# Mutations in a nanobody directed at a Bacteroidia protein

A tryptophan on a strand near the C-terminus distinguished the site examined on the target, a pyridoxamine 5'-phosphate oxidase N-terminal domain-containing protein from Bacteroidia. All structures and binding changes were computed rather than measured, and reflected a model's assessment of each variant's interface.

Target sequence: MATEGGGQPHASLIAITPVSEFRQIFFATYRNTRKFTNLINNGRVAVLIQGEDTELSHEPSGYALTAYGNAQEVGKTDYEEILKAHVHRNPDLANSLQSADLAVFLIKIETYQMVRGFDDVTWWPMGDSGL

Starting nanobody (VHH): QVQLQESGGGLVEAGGSLRLSCLGSGLISDFFRVGWFRQAPGKEREFVASIFSDDGSTNYADSVKGRFTISRDNAKNTVYLQMSSLKPEDTAVYYCAGLSLFRPAVWGQGTQVTVSS

Predicted starting complex, target first:
């Protein structure tokens, strides 16, 4: 996930849980991190998701999905079921579930950029405007 | 996995209508989102319309809003693009595409739409 603070980009690994057929992304982070400080000042984010297509050849082709959107902190009690599913997939968060140090966020996705190889790029908007 | 096949393209006069079809070899509802894209010669591929599998919500490019309608028939395993009030600038190869979570998009072969003035 890419965040920004004072004009400085910051990249970090995050575990994600898709929500509403991937219209939103749920994640958790600790308050004492650079990504948290960046997010409370500027919610604009990009999330890179990399995969491999192993069905097409002897060598897997590169595949990347970038989600662009706005992250907002949300209440743990308002998203308890999603938070439990997220912790089930990320068991190291289990001891922090009730901690005030653990913040949870939803990214409202505005568009996807799909890239295969170097130059096969497509855009999937969430609104009625095209790219 | 699931393959997509477009049909219904052809030559049509300006102001005319066409209906494109996107048929899946497997369940098209296994994609969380199905969309139509188009590419005119010498231009980049552009988004046209999409439909979500969960609630059937739709999105349109501004250039086609009010003229084109995307719909789904699960019984026929088909996504449709109803095109009306066609303009010469709608001339392109139209592609159907399906999104799955954490997998590459699946693309059809494309169908040519030509709008004469």
């Amino acid at each position: 996930m890419a965040t920004e603070g004072g004009g400085q980009p910051h990249a970090s690994l995050i575990a994600i849980t898709p929500v509403s057929e991937f219209r939103q992304i749920f994640f958790a982070t600790y308050r004492n991190t650079r990504k948290f400080t960046n997010l409370i000042n500027n919610g604009r984010v990009a999330v890179l998701i990399q995969g491999e297509d192993t069905e097409l050849s002897h060598e897997p082709s590169g595949y990347a999905l970038t989600a662009y959107g706005n992250a907002q902190e949300v209440g743990k009690t308002d998203y308890e079921e999603i938070l439990k599913a997220h912790v089930h997939r990320n068991p190291d968060l289990a001891n922090s579930l009730q901690s005030a140090d653990l913040a949870v966020f939803l990214i409202k996705i505005e568009t996807y950029q799909m890239v295969r190889g170097f130059d096969d790029v497509t855009w999937w908007p969430m609104g009625d405007s095209g790219l | 996995q699931v393959q997509l096949q477009e049909s219904g393209g052809g030559l049509v006069e300006a102001g005319g209508s066409l209906r494109l079809s996107c048929l899946g070899s497997g369940l098209i509802s296994d994609f969380f989102r199905v969309g139509w894209f188009r590419q005119a010669p010498g231009k980049e591929r552009e988004f046209v319309a999409s439909i979500f599998s969960d609630d059937g919500s739709t999105n349109y490019a501004d250039s086609v809003k009010g003229r084109f309608t995307i719909s789904r028939d699960n019984a026929k395993n088909t996504v449709y693009l109803q095109m009306s009030s066609l303009k010469p600038e709608d001339t392109a190869v139209y592609y159907c595409a399906g999104l799955s979570l954490f997998r590459p998009a699946v693309w059809g072969q494309g169908t040519q739409v030509t709008v004469s003035s």

Residues were numbered sequentially along each chain, without an antibody numbering scheme. All mutations were in the binder. The starting design could not be placed reliably on the target.

## p.Asp55Leu

The CDR2 mutation p.Asp55Leu was annotated as reducing predicted affinity. It exchanged a carboxylate for a hydrophobic side chain, but neither version docked convincingly, so contacts could not explain the decline.

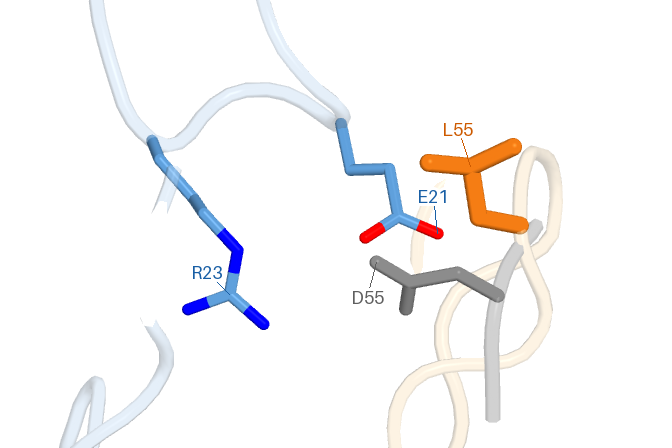
Close-up of p.Asp55Leu with target Glu21 and Arg23, showing the old side chain in gray, the new one in orange and target residues in blue. Each close-up shows one of several predicted models, with close polar atoms joined by dashes; the description keeps to bonds found in a majority of the models.

## p.Gly35Pro, p.Asp55Tyr, p.Thr58Ile and p.Asn59Asp

For the mutant combining p.Gly35Pro in CDR1 with p.Asp55Tyr, p.Thr58Ile and p.Asn59Asp in CDR2, the computed verdict was impaired binding. Its placement remained uncertain, and no individual mutation could be blamed.

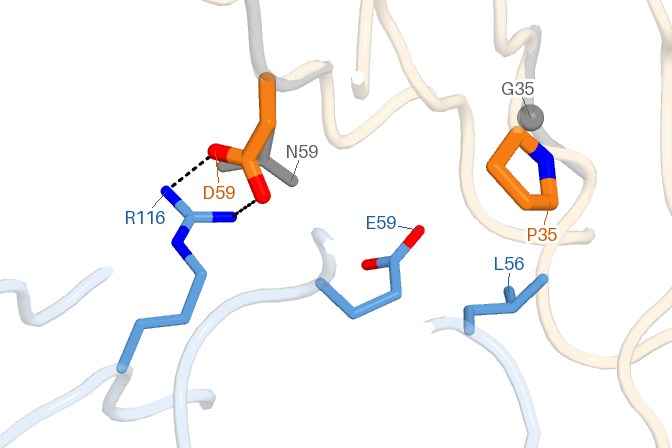
Mutations p.Asn59Asp and p.Gly35Pro with target Leu56, Glu59 and Arg116, the old binder overlaid on the new pose.

## p.Leu99Arg

The CDR3 mutant p.Leu99Arg was flagged in the predictions as probably looser than the starting design. A positive charge replaced an aliphatic side chain, again without a dependable binding mode to interpret.

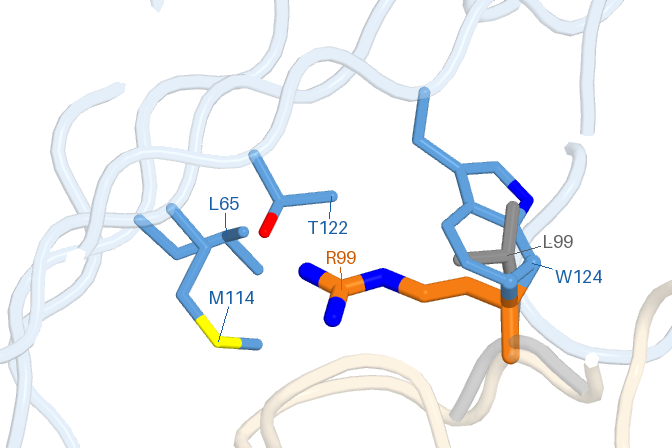
Mutation p.Leu99Arg with target Leu65, Met114 and Trp124, the old binder overlaid on the new pose.

## p.Leu101Trp

The CDR3 mutant p.Leu101Trp showed essentially unchanged predicted binding. The indole lay against target Pro18 and Phe22, plausible partners for an aromatic ring, but this brought no clear advantage. The starting design remained the best design so far.

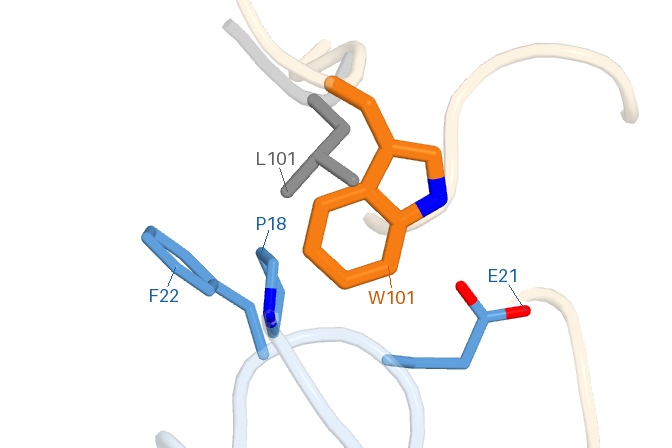
Mutation p.Leu101Trp with target Pro18, Glu21 and Phe22.

## p.Arg33Ile and p.Phe102Trp

Given p.Arg33Ile in CDR1 and p.Phe102Trp in CDR3, the nanobody was expected to bind the target better. It now adopted a defined pose, with its Ile33 against target Trp124, while its Trp102 found no consistent partner. Replacing a long, charged side chain with a compact hydrophobic one may have suited the target's indole, although neither mutation was tested alone. Both were carried forward.

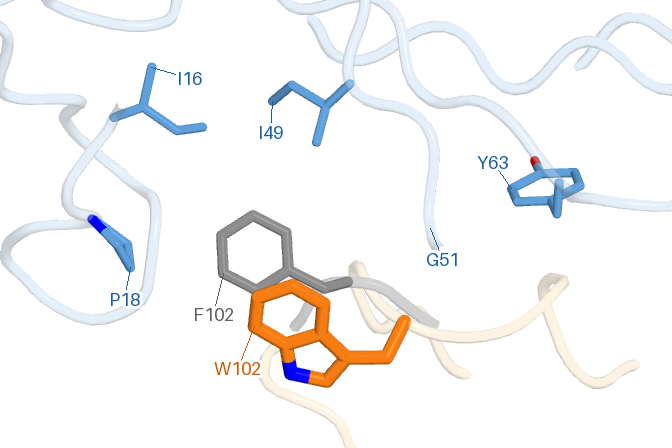
Mutation p.Phe102Trp with target Ile49, Gly51 and Tyr63.

## p.Pro104Val

For the CDR3 mutant p.Pro104Val, modelled binding persisted at about the level of the best design so far. Valine rested on target Tyr63 as proline had, suggesting that either small nonpolar side chain could serve there. Proline was retained.

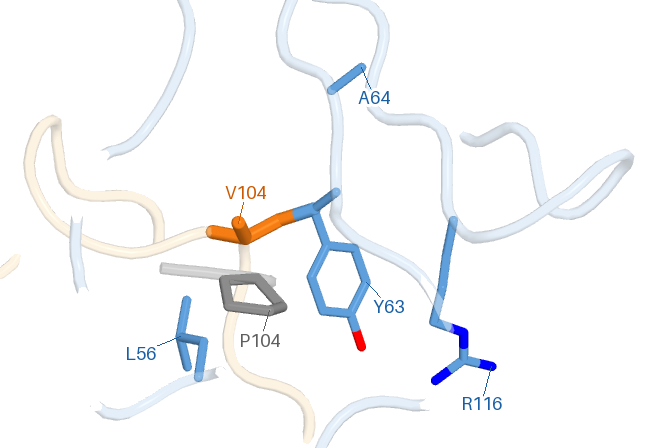
Mutation p.Pro104Val with target Tyr63, Ala64 and Arg116.

## p.Asp55Tyr, p.Ser57Leu, p.Leu101Tyr and p.Ala105Glu

The combination of p.Asp55Tyr and p.Ser57Leu in CDR2 with p.Leu101Tyr and p.Ala105Glu in CDR3 was annotated as neutral for predicted affinity. Binder Tyr101 kept leucine's contacts with target Phe22 and Leu65, reached Pro18 and Ile49, and hydrogen-bonded to Tyr112. Where alanine had only grazed the surface, binder Glu105 formed a salt bridge with target Arg116 and hydrogen bonds to Thr122 and Trp124.

Meanwhile, target Arg23 lost its salt bridges to binder Asp54 and Asp55 and its hydrogen bond to binder Ser57. Gains in CDR3 may have been offset by losses in CDR2. None of these mutations was kept.

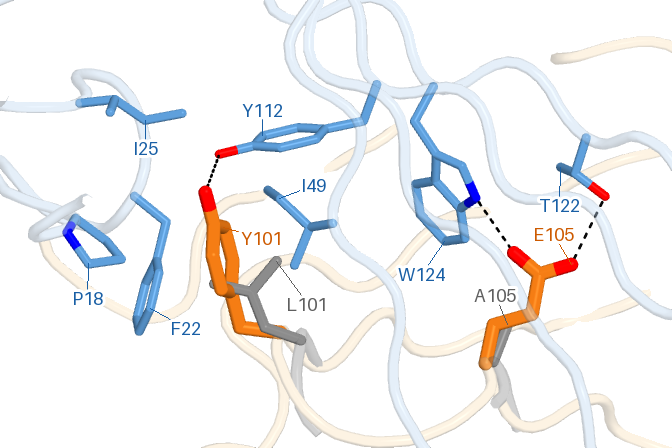
Mutations p.Leu101Tyr and p.Ala105Glu with target Phe22, Tyr112, Thr122 and Trp124.

## p.Leu99Lys

The computed verdict on p.Leu99Lys in CDR3 was severely impaired binding. The leucine had sat among target Leu65, Met114 and Trp124, whereas the lysine mutant could no longer be positioned reliably. Burying a charge in this hydrophobic patch was probably costly, a reading consistent with the earlier result for arginine. Leucine stayed.

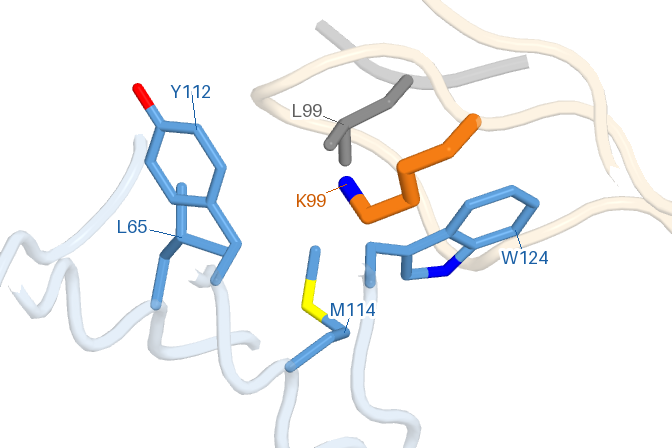
Mutation p.Leu99Lys with target Leu65, Tyr112, Met114 and Trp124.

## p.Ala105Asp

The CDR3 mutant p.Ala105Asp was flagged in the predictions as probably tighter than the best design so far. Alanine had merely brushed target Tyr63 and Met114. Aspartate lay against Met114, formed a salt bridge and a backbone hydrogen bond with Arg116, and hydrogen-bonded to Trp124. Elsewhere, binder Trp102 reached target Gly51, and framework Arg45 bonded to target Thr122.

Charge pairing with Arg116 was a likely source of the gain. Glutamate had made the same salt bridge, but its companion mutations may have masked any benefit. The aspartate was carried forward.

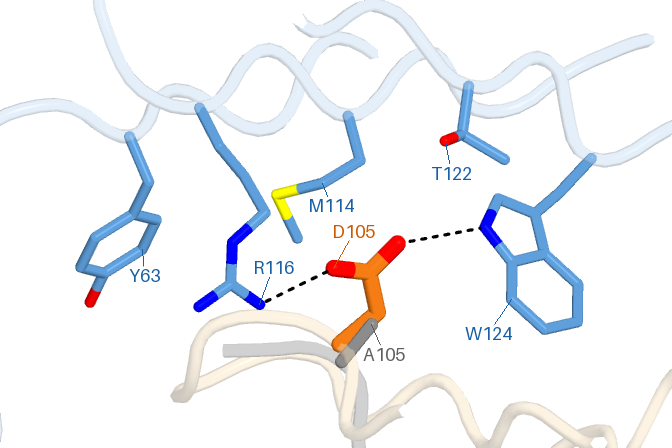
Mutation p.Ala105Asp with target Met114, Arg116 and Trp124.

## p.Phe52Tyr and p.Ala97Ile

The mutant carrying p.Phe52Tyr in CDR2 and p.Ala97Ile in CDR3 showed reduced predicted binding. Residue 52 still met target Arg23 and Met126, and residue 97 still met Trp124. However, the pose shifted, and binder Phe32 and Leu99 both lost contact with target Tyr112. Added bulk may have displaced the binder, but the two mutations were not separated. Both were discarded.

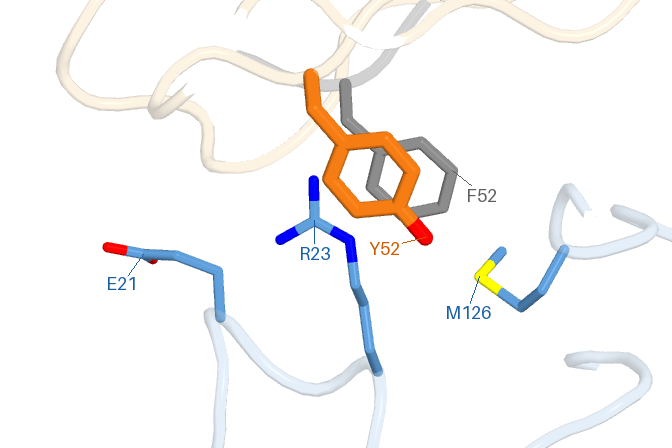
Mutation p.Phe52Tyr with target Glu21, Arg23 and Met126.

## p.Phe32Leu and p.Gly98Arg

Given p.Phe32Leu in CDR1 and p.Gly98Arg in CDR3, the nanobody was expected to bind far worse. Binder Phe32 had contacted target Phe22, Tyr112 and Met126; leucine kept only Tyr112 of these and added Glu21. Binder Arg98, like the glycine, only skimmed target Trp124. Lost aromatic packing, a bulky charge without a target partner, or both could have been responsible. Neither mutation was kept.

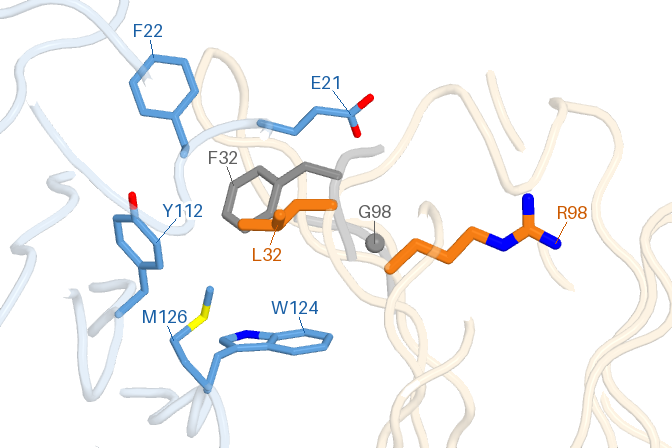
Mutations p.Phe32Leu and p.Gly98Arg with target Phe22, Tyr112, Trp124 and Met126.

## p.Ile33Met

For the CDR1 mutant p.Ile33Met, modelled binding stayed about the same. Methionine took over isoleucine's contact with target Trp124, which suggested that the indole accepted either a branched or a linear hydrophobic neighbour. The best design so far was unchanged.

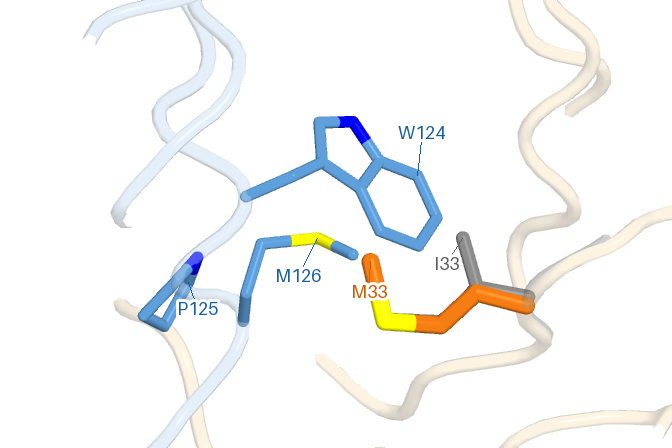
Mutation p.Ile33Met with target Trp124, Pro125 and Met126.

## p.Phe52Tyr, p.Asn59Val, p.Pro104Ser and p.Asp105Gly

The set of p.Phe52Tyr and p.Asn59Val in CDR2 with p.Pro104Ser and p.Asp105Gly in CDR3 was annotated as strongly reducing predicted affinity. Glycine gave up aspartate's salt bridge with target Arg116 and its hydrogen bonds to Arg116 and Trp124. New hydrogen bonds from binder Tyr52 and Ser104 to the target backbone, at Gly127 and Tyr63 respectively, did not compensate. Given its earlier benefit, losing the aspartate probably contributed, although Tyr52 had also appeared in another unfavorable mutant. The set was rejected.

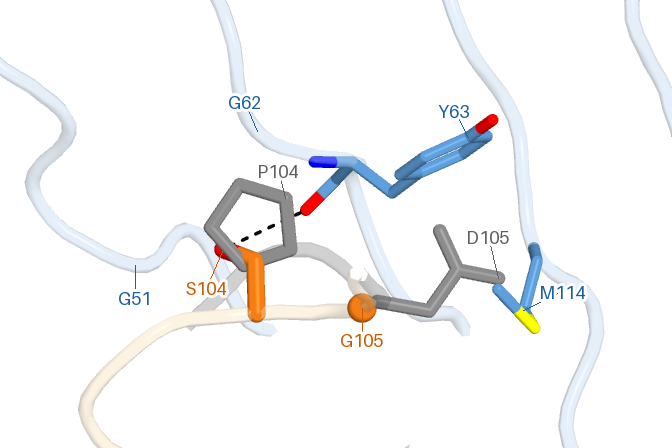
Mutations p.Pro104Ser and p.Asp105Gly with target Gly62, Tyr63 and Met114, the old binder overlaid on the new pose.

## p.Phe52Met and p.Asn59Val

For the CDR2 pair p.Phe52Met and p.Asn59Val, the computed verdict was equivalent binding. Methionine preserved the packing against target Arg23 and Met126, while valine touched Pro125 as well as Gly127. Binder Asp105 lost its hydrogen bond to target Trp124, suggesting that this bond was dispensable. The pair was not adopted.

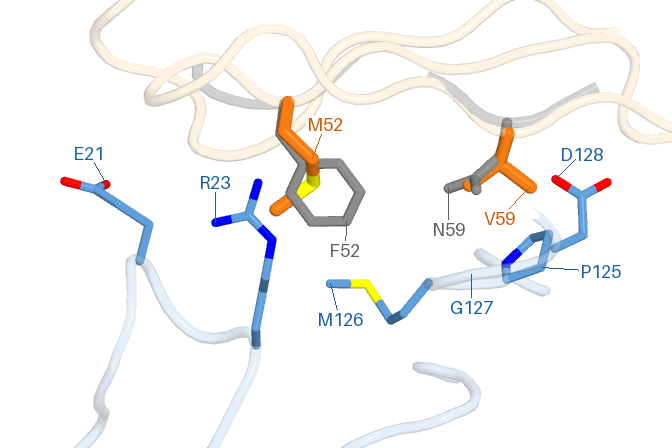
Mutations p.Asn59Val and p.Phe52Met with target Arg23, Pro125, Met126 and Gly127.

## p.Ile33Met, p.Phe52Leu, p.Asp55Leu and p.Ser57Thr

The mutant joining p.Ile33Met in CDR1 to p.Phe52Leu, p.Asp55Leu and p.Ser57Thr in CDR2 was flagged in the predictions as probably tighter than the best design so far. CDR2 exchanged its polar contacts with target Arg23 for contacts with target Glu21, which gained backbone hydrogen bonds with binder Leu55 and Gly56 and a hydrogen bond with Thr57. Binder Leu52 also reached Glu21 while keeping phenylalanine's partners, and Met33 spanned target Trp124 and Met126.

Removing a negative charge may have let the loop approach the glutamate. However, p.Asp55Leu alone had been unfavorable in the starting design and p.Ile33Met alone had been neutral, so the benefit appeared to depend on context. All four mutations were kept.

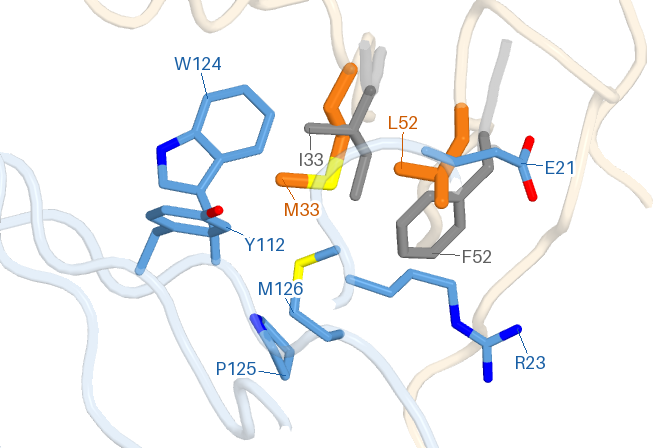
Mutations p.Phe52Leu and p.Ile33Met with target Glu21, Arg23, Trp124 and Met126.

## The resulting design and the target's preferences

The best design overall carried p.Arg33Met, p.Phe52Leu, p.Asp55Leu, p.Ser57Thr, p.Phe102Trp and p.Ala105Asp. It was predicted to bind far better than the starting nanobody, and its interface was modelled with confidence.

Final sequence: QVQLQESGGGLVEAGGSLRLSCLGSGLISDFFMVGWFRQAPGKEREFVASILSDLGTTNYADSVKGRFTISRDNAKNTVYLQMSSLKPEDTAVYYCAGLSLWRPDVWGQGTQVTVSS

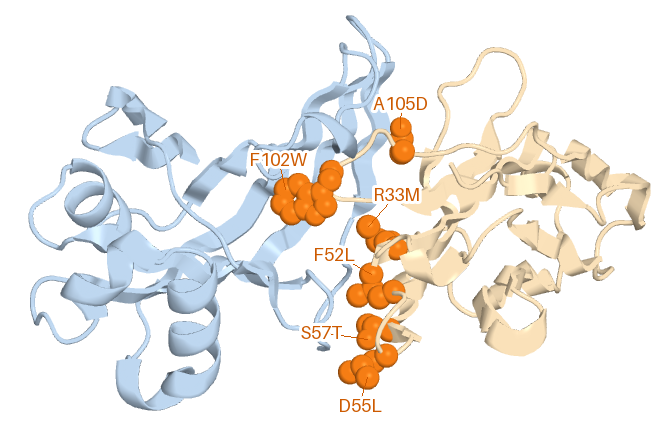
The whole final complex, with the target in pale blue, the binder in pale orange and side chains that differ from the start as orange spheres.

The predictions favored a hydrophobic cradle for target Trp124, built from binder Met33 (or isoleucine), Ala97, Leu99 and framework Phe37. Alongside it, binder Phe32 and Leu101 covered target Phe22, binder Trp102 lay along target Ile49 to Gly51, and either proline or valine at position 104 suited target Tyr63. At the polar parts of the site, the predictions favored aspartate at 105 opposite target Arg116, and a CDR2 that hydrogen-bonded to target Glu21 while keeping a nonpolar side chain at 52.

They disfavored a positive charge at binder position 99. Less certainly, because these changes came only in combinations, they also disfavored losing the ring at 32 or the carboxylate at 105, enlarging 97 or 98, and placing tyrosine at 52.